# Mutating a minibinder against a Lactobacillales head-tail adaptor protein

The target was the head-tail adaptor protein from Lactobacillales.

Target sequence: MYAPQKLKAQSKAQVEDGIGGFNESWRDYKSFDGYIDLLQGSDLTNAQNAFIEESTHVLIIPQYQAGITDDMRILDESNRWYEITYADDPVNIQHHNELYLKFGGVLDG

Starting binder sequence: SKKYFSRIGIYPFESEGIAVIFFYGVNDDEEELVEILEKIMDELGLKSDILGVYPNNNGSIHVLVSIEKVEEFLKRLQELISQ

Predicted structure:
């Protein structure tokens, strides 16, 4: 068994640019501990879901986080970011989250 | 022996004293695997309101068990699927 890592879910926000317009930026929505695990090709057997089939990782969040949606992204402590491809609530019991992710890259900086 | 899945992941929820055993890449014999997993839950007296076997309908199954029973669960699983 391995330890969870500290993660953030981020959402897009409109931020005033100071001259009457807006810029988009990523803003922190929630922080939590979670497990990101790399998917192997054989792990996708019988998925029957195109979003899951294009995923590169799965995220298991032990403490249920309401409100995480597929237009958000996940950021880890190493500045790796992931697109959320499918947000699952297993059997609708709100006990933990299972999110399918697609690796997006490393943020500069 | 018969292969039911690609691999498992084990993810402890330490504050609750439980763990997820996540079955990846479950093949067409999913119903048979679920029956085996349910049998083990019954044998070990593990099922509760939260603990149980949860097929995800996406080629995966997750099982919630108490952390202290993970090793016993996996040992029994190996015995049953290697027959």
């Amino acid at each position: 068994m391995y330890a969870p890592q500290k993660l953030k879910a981020q959402s897009k926000a409109q931020v005033e640019d100071g001259i009457g317009g807006f810029n988009e930026s990523w803003r922190d929505y929630k922080s939590f501990d979670g497990y990101i695990d790399l998917l192997q090709g054989s792990d996708l057997t019988n998925a029957q879901n195109a979003f899951i089939e294009e995923s590169t990782h799965v995220l298991i969040i032990p403490q249920y986080q309401a409100g995480i949606t597929d237009d958000m992204r996940i950021l880890d402590e190493s500045n790796r970011w992931y697109e959320i491809t499918y947000a699952d609530d297993p059997v609708n019991i709100q006990h933990h989250n299972e999110l399918y992710l697609k690796f997006g890259g490393v943020l500069d900086g | 022996s018969k292969k039911y899945f690609s691999r498992i992941g084990i993810y402890p929820f330490e504050s609750e004293g439980i763990a997820v055993i996540f079955f990846y890449g479950v093949n067409d014999d999913e119903e048979e695997l679920v029956e085996i997993l349910e049998k083990i839950m019954d044998e070990l007296g593990l099922k509760s309101d939260i603990l149980g076997v949860y097929p995800n309908n996406n080629g995966s199954i997750h099982v919630l068990v108490s952390i202290e029973k993970v090793e016993e669960f996996l040992k029994r699983l190996q015995e049953l699927i290697s027959q």

All structures and changes in binding described here were computed predictions, not measurements.

## 1. F13M+L64F

F13M+L64F ranked lower than the starting design, which remained the template. The binder's Phe13, on strand 1, had nestled among target Ile60, Pro62, His95 and His96, while its Leu64, on strand 4, leaned against the same histidines. After the mutations, the binder could not be placed reliably. Losing a rigid ring at 13 or adding bulk at 64 might have upset this shared patch, but the effects could not be separated.

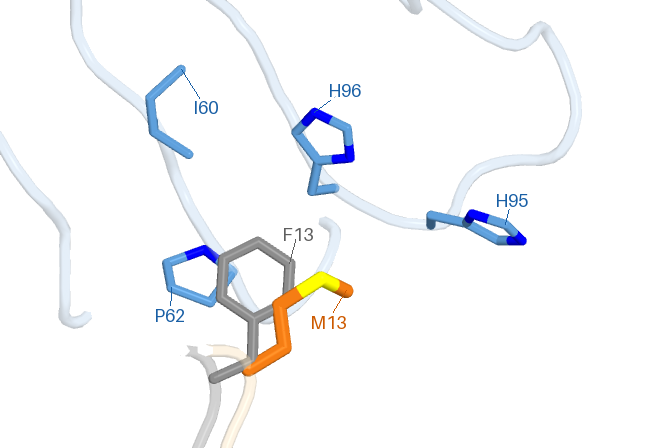
F13M beside target Ile60, Pro62, His95 and His96, with the old side chain in gray, the new one in orange and target residues in blue. The close-ups each come from a single predicted structure, whose polar contacts are dashed; a bond that most other predictions lack is treated as absent in the text.

## 2. Y11W

With Y11W, the modelled interface deteriorated. Tyr11, on the binder's first strand, had lain against target Tyr2, Tyr35, Asp37 and Ile60 and hydrogen-bonded to Asp37. Tryptophan kept those neighbours but lost the bond, and binder Tyr24 bonded to Asp37 instead. Binder Ser6, Pro12 and Gly59 also lost contacts, suggesting that the larger ring fitted only by disturbing other parts of the interface.

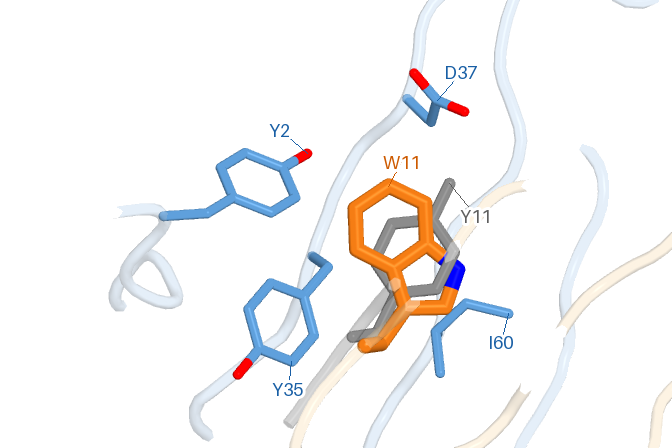
Y11W with target Tyr2, Tyr35, Asp37 and Ile60.

## 3. S48D+N58T

S48D+N58T left the ranking about the same and was not kept. Binder loop position 48 made no lasting target contact as either residue. In another binder loop, Asn58 had touched target Ile52; threonine kept that contact, reached Tyr86 and hydrogen-bonded to Tyr100. Further bonds formed nearby, but those from binder Ser6 to target Ser42 and binder Gly59 to target Asn46 disappeared, so gains and losses may have cancelled.

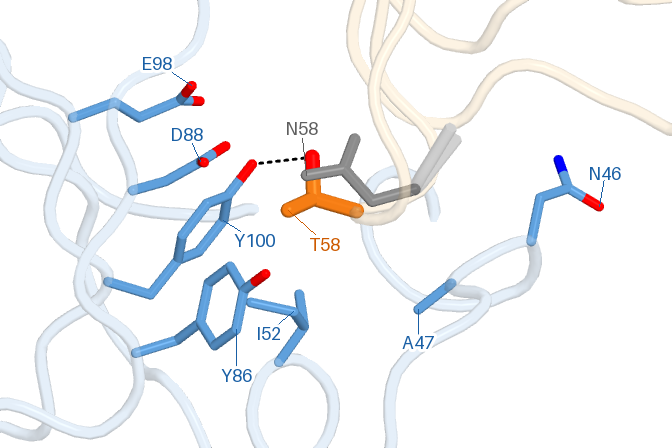
N58T among target residues including Asn46, Ile52, Tyr86 and Tyr100.

## 4. S1Q

S1Q ranked about level with the template, which stayed in place. Neither serine nor glutamine at the binder's N-terminus engaged the target steadily. A contact between binder Pro12 and target Met1 dropped out at no evident cost.

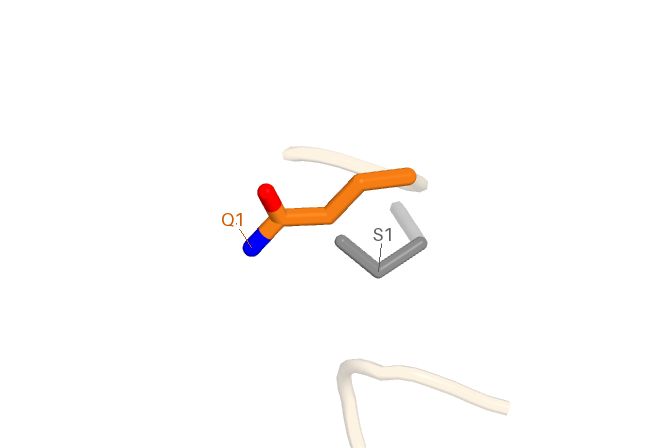
S1Q, with no target residue near enough to be drawn.

## 5. F13Y

The F13Y design ranked lower. Tyrosine still touched target Pro62 and gained a hydrogen bond to Gln63, but gave up the phenylalanine's contacts with Ile60, His95 and His96. Binder Glu16 also stopped resting against target His95. The added hydroxyl probably drew the ring out of its seat toward a polar partner, and new contacts from binder Val20 and His62 to target His96 did not make up the difference.

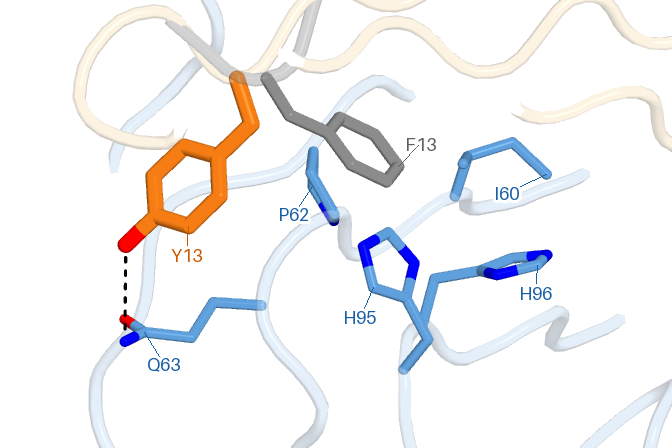
F13Y with target Ile60, Pro62, Gln63, His95 and His96.

## 6. F22N

F22N made little difference to the ranking and was set aside. On the binder's second strand, Phe22 had lain against target Ile60 and Glu98. Asparagine exchanged that packing for a hydrogen bond to Glu98, while binder Asn56 switched from Glu98 to target Asp88. The ring appeared dispensable, perhaps because a polar partner for the carboxylate compensated for the lost nonpolar contact.

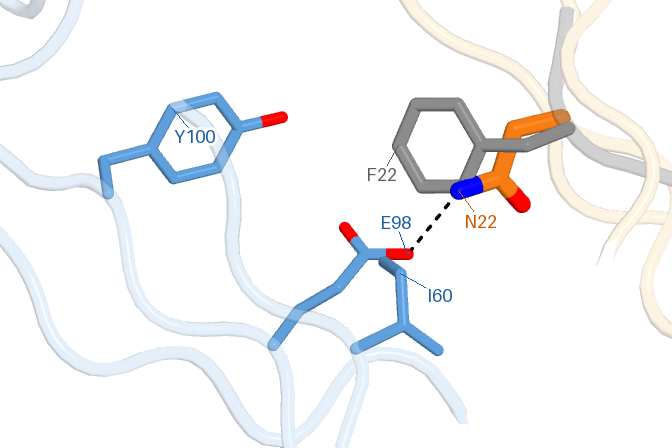
F22N near target Ile60, Glu98 and Tyr100.

## 7. R7S+P55M

The modelled interface deteriorated with R7S+P55M. The binder's Arg7, on strand 1, had formed salt bridges with target Asp37 and Asp43 and a hydrogen bond to the Leu38 backbone. Its Pro55, on strand 3, had only grazed target Val91. The mutant had no dependable docking arrangement. Serine lacks arginine's reach and charge, making it the likelier cause, although the methionine could have contributed.

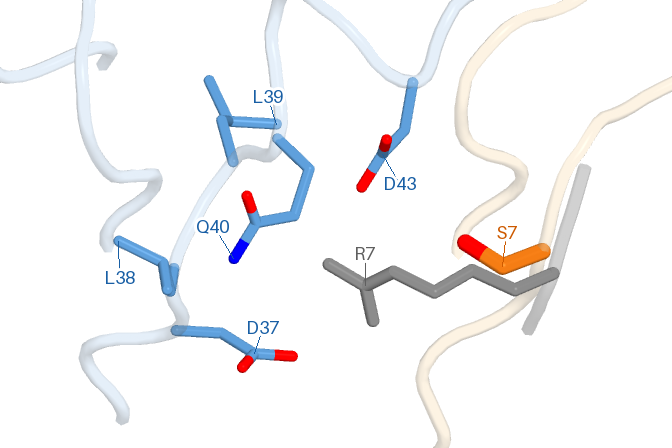
R7S with target Asp37, Leu38, Leu39, Gln40 and Asp43.

## 8. R7W

R7W ranked below the template. This time binder Arg7 was replaced alone, and that was enough to leave the binder's placement uncertain. Tryptophan is large and can donate a hydrogen bond, but cannot form salt bridges with target Asp37 and Asp43. Bulk was apparently no substitute for a positive charge at this acidic site.

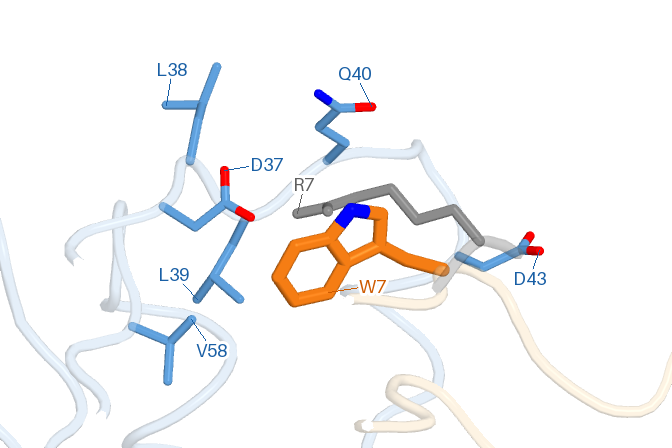
R7W among target residues including Asp37, Leu38, Asp43 and Val58.

## 9. E16T+V26A

Together, E16T+V26A lowered the ranking. The binder's loop residue Glu16 had rested against target His95 and hydrogen-bonded to it, whereas the shorter threonine found no steady partner. Binder position 26, also in a loop, bonded to target Asn46 through its backbone, and alanine preserved this, though binder Gly59 lost its own bond to Asn46. Losing His95 was a plausible cause, but neither mutation was tested alone.

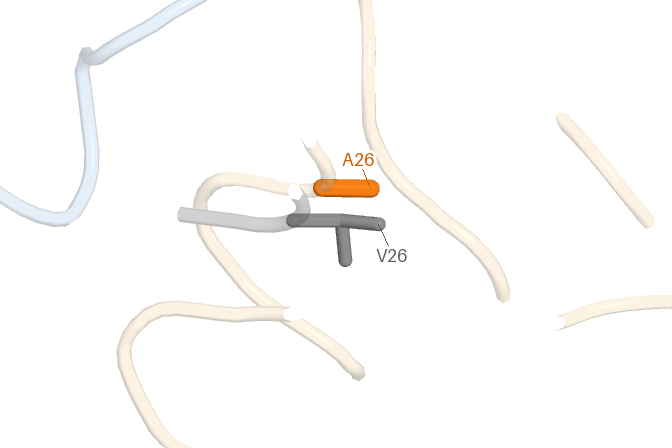
V26A, with no target residue close enough to appear.

## 10. F22L+L64D

The ranking held roughly steady with F22L+L64D, and the template was unchanged. Binder Leu22 still touched target Glu98 but no longer Ile60, and binder Asp64 only brushed target His95 and His96, where leucine had sat snugly. Hydrogen bonds from binder Glu16 to target His95 and binder His62 to target Glu98 also vanished. The contacts did not explain why these losses were tolerated.

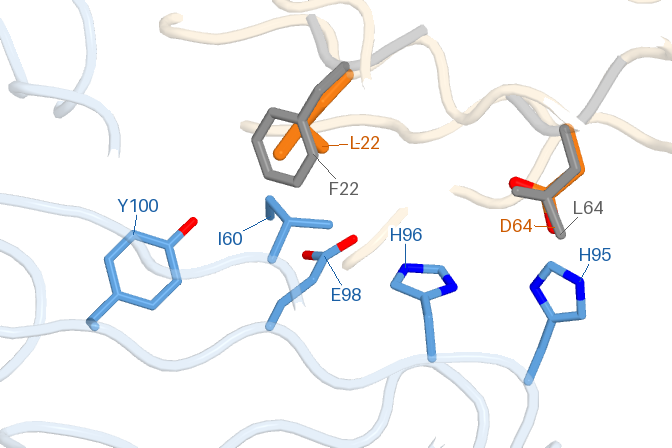
F22L+L64D with target Ile60, His95, His96, Glu98 and Tyr100.

## 11. R7Y

R7Y ranked far lower. With tyrosine in place of the binder's Arg7, no trustworthy complex emerged. A neutral phenol presumably could not reproduce the way the guanidinium group tied together target Asp37, Asp43 and the Leu38 backbone. Like serine and tryptophan, it removed the positive charge, though the contacts could not say why its penalty was so large.

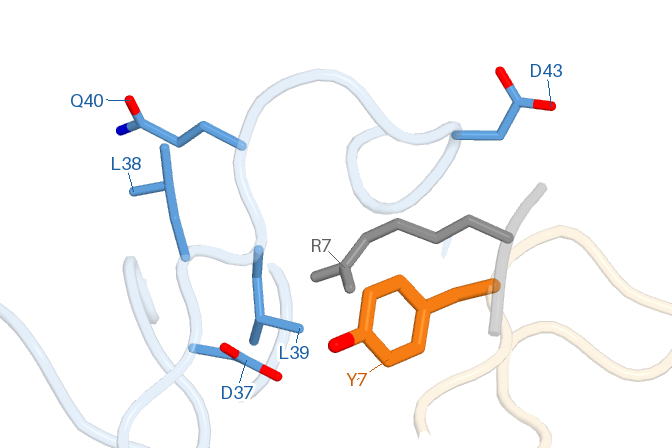
R7Y beside target Asp37, Leu38, Leu39, Gln40 and Asp43.

## 12. F22K

With F22K the modelled interface improved, and this design became the template. Where binder Phe22 had simply lain against target Ile60 and Glu98, lysine formed a salt bridge with Glu98 and a hydrogen bond to Tyr100. Binder Ile50 gained contact with target Ile93, and binder Asn56 moved its bond from Glu98 to target Asp88. That switch had also accompanied F22N without benefit, so the gain more likely came from giving Glu98 an oppositely charged partner.

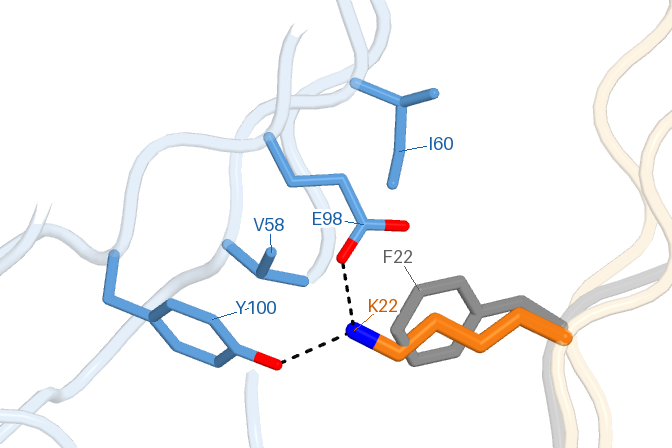
F22K with target Val58, Ile60, Glu98 and Tyr100.

## 13. Y11L

Y11L ranked far below the new template. The binder's Tyr11 had spanned target Tyr2, Tyr35, Asp37 and Ile60, and with leucine there the prediction no longer settled on a credible complex. Hydrophobicity alone seemed insufficient: a shorter, branched side chain probably could not cover this surface as a flat aromatic ring did.

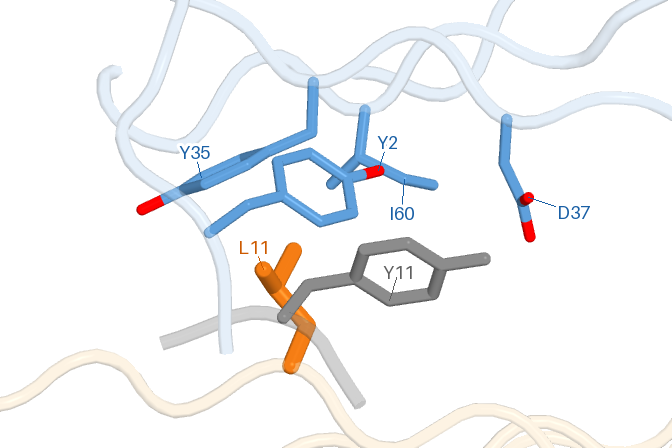
Y11L near target Tyr2, Tyr35, Asp37 and Ile60.

## 14. Y11W

Y11W, now on the template carrying F22K, again ranked lower. Tryptophan touched target Tyr35, Asp37 and Ile60, but lost the tyrosine's contact with Tyr2 and its hydrogen bond to Asp37. As before, binder Tyr24 picked up Asp37 and binder Ser6 lost its bond to target Ser42. The same result in both backgrounds supported the idea that the indole was too large.

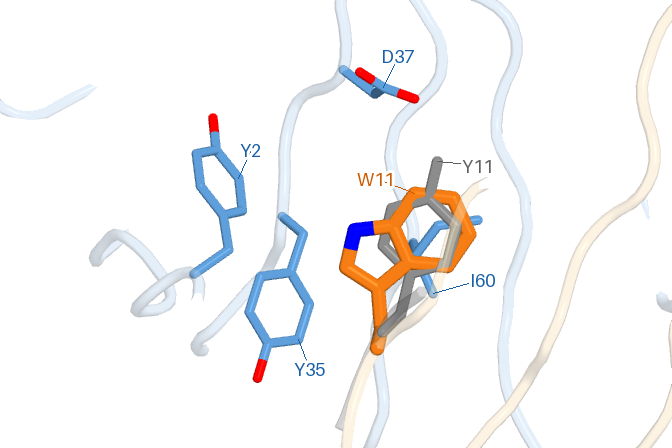
Y11W beside target Tyr2, Tyr35, Asp37 and Ile60.

## 15. Y11E+N56E

The modelled interface deteriorated sharply with Y11E+N56E. Binder Tyr11 had hydrogen-bonded to target Asp37, while binder Asn56, in a loop, had bonded to target Asp88 and touched Pro90. The mutant could not be positioned with any certainty. Each glutamate would have brought negative charge near an aspartate, and the ring at 11 was gone too, so repulsion and lost packing were both plausible causes.

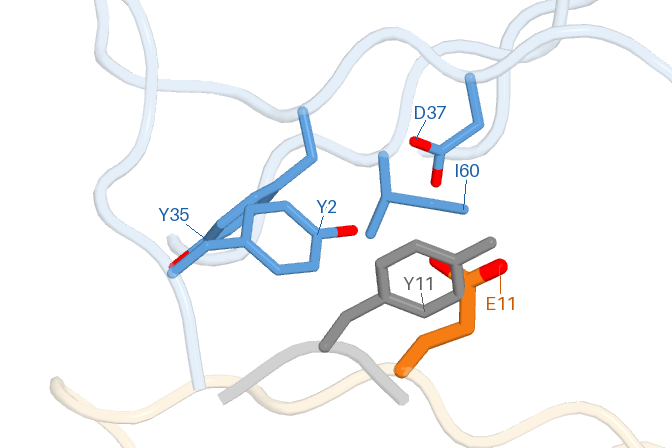
Y11E with target Tyr2, Tyr35, Asp37 and Ile60.

## 16. N58V

N58V ranked lower than the template. The binder's Asn58 had only skimmed target Asn46, Ala47, Ile52 and Asp88 in this background, whereas valine pressed against Ile52 and Tyr86. Elsewhere, binder Ser6 and Asp28 lost their hydrogen bonds to target Ser42 and Asn46, respectively. As with the earlier threonine, closer local packing seemed to come at a price, and valine had no hydroxyl with which to offset it.

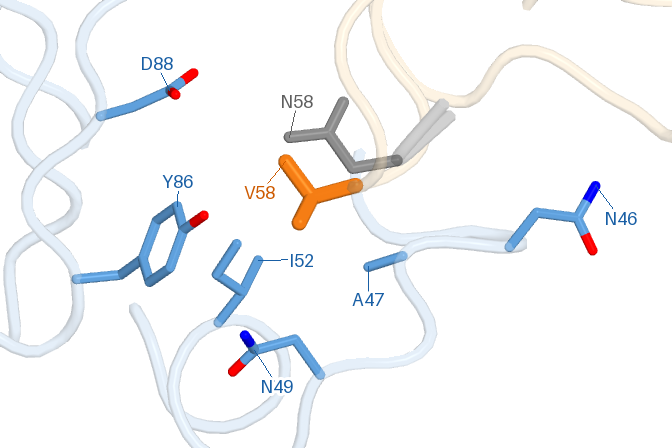
N58V among target residues including Asn46, Ile52, Tyr86 and Asp88.

## 17. N56Q

N56Q ranked higher and joined F22K in the template. Binder Asn56 had hydrogen-bonded to target Asp88; glutamine bonded instead to the backbone of target Pro90 while still resting against that residue. Binder His62 gained a hydrogen bond to target His96, which binder Leu64 now touched as well, although binder Tyr11 and Lys22 lost some packing. The extra methylene probably let the neutral amide reach a better-placed partner.

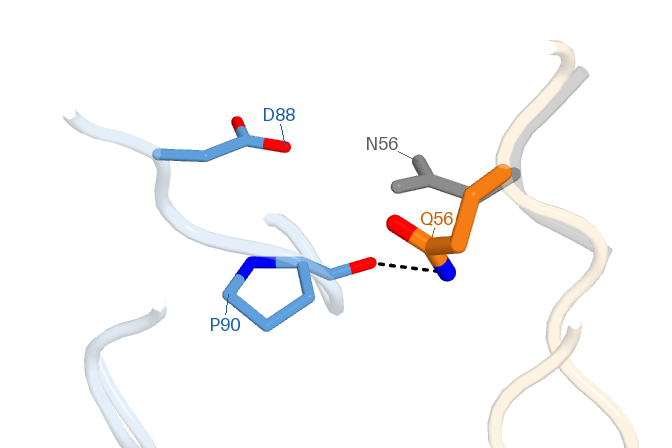
N56Q with target Asp88 and Pro90.

## 18. V20Q

V20Q left the ranking essentially unchanged and was not carried forward. Val20, on the binder's second strand, had leaned on target His96, and glutamine hydrogen-bonded to it instead. However, binder His62 lost its bond to that histidine, and binder Gln56 let go of target Pro90. The new bond appeared to replace existing interactions without adding to them.

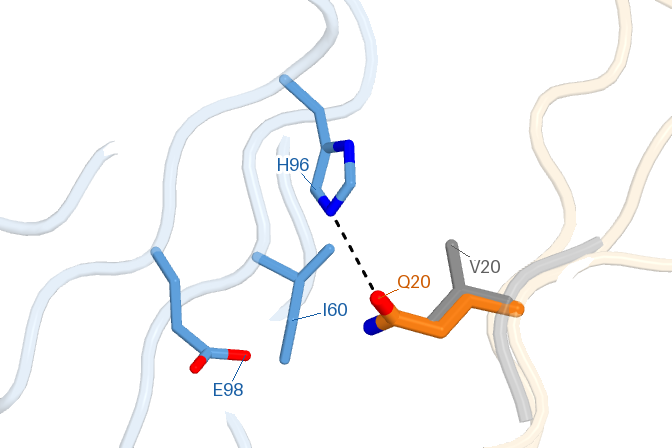
V20Q near target Ile60, His96 and Glu98.

## 19. Y11F+V20L

The modelled interface improved with Y11F+V20L, and both mutations were kept. Binder Phe11 retained contact with target Tyr35, Asp37 and Ile60 and regained Tyr2. It could not hydrogen-bond to Asp37, but binder Tyr24 took over that role. At binder position 20, leucine met target Ile60 where valine had met His96. A ring of the original size and a longer aliphatic side chain may have enclosed Ile60 more snugly, but neither mutation could be credited alone.

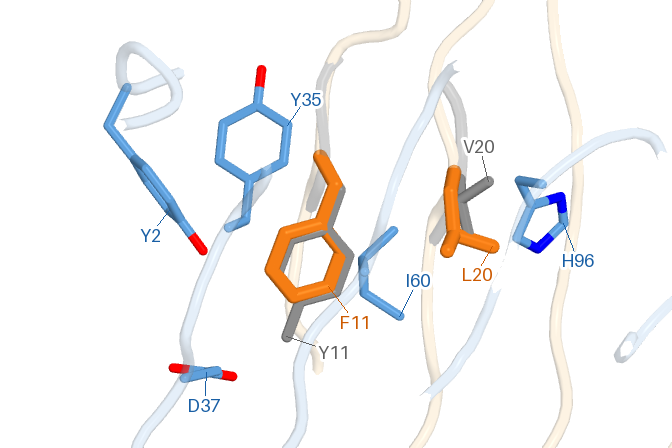
Y11F+V20L with target Tyr2, Tyr35, Asp37, Ile60 and His96.

## The final design and what the target wants

The best design carried Y11F+V20L+F22K+N56Q. It ranked far higher than the start, and its interface was predicted with confidence.

Final binder sequence: SKKYFSRIGIFPFESEGIALIKFYGVNDDEEELVEILEKIMDELGLKSDILGVYPQNNGSIHVLVSIEKVEEFLKRLQELISQ

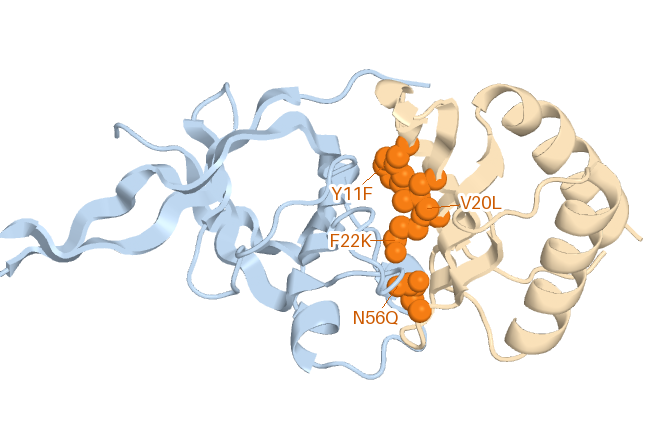
The whole final complex, with the target in pale blue, the binder in pale orange and side chains that differ from the start as orange spheres.

The predictions favored a firmly anchored first strand in the binder. Position 7 called for arginine facing target Asp37 and Asp43, and every design without it ranked lower. Binder position 11 suited a single aromatic ring against target Tyr2, Tyr35 and Ile60, with the best result coming from phenylalanine paired with leucine at 20. Binder position 13 favored phenylalanine among target Ile60, Pro62, His95 and His96.

Around those anchors, the predictions favored well-matched polar groups: binder Lys22 for target Glu98 and Tyr100, and binder Gln56 for the backbone of target Pro90. The final model also retained hydrogen bonds from binder Glu16 to target His95, and from the binder's loops to target Asp43 and Asn46, several through the backbone.

The changes to avoid, by these predictions, were removing the charge at binder position 7, putting tryptophan or leucine at 11, adding a hydroxyl at 13, placing valine at 58, and introducing glutamates at 11 and 56 together. A new hydrogen bond was not in itself enough to improve predicted binding, since it often came at the expense of contacts the binder already had.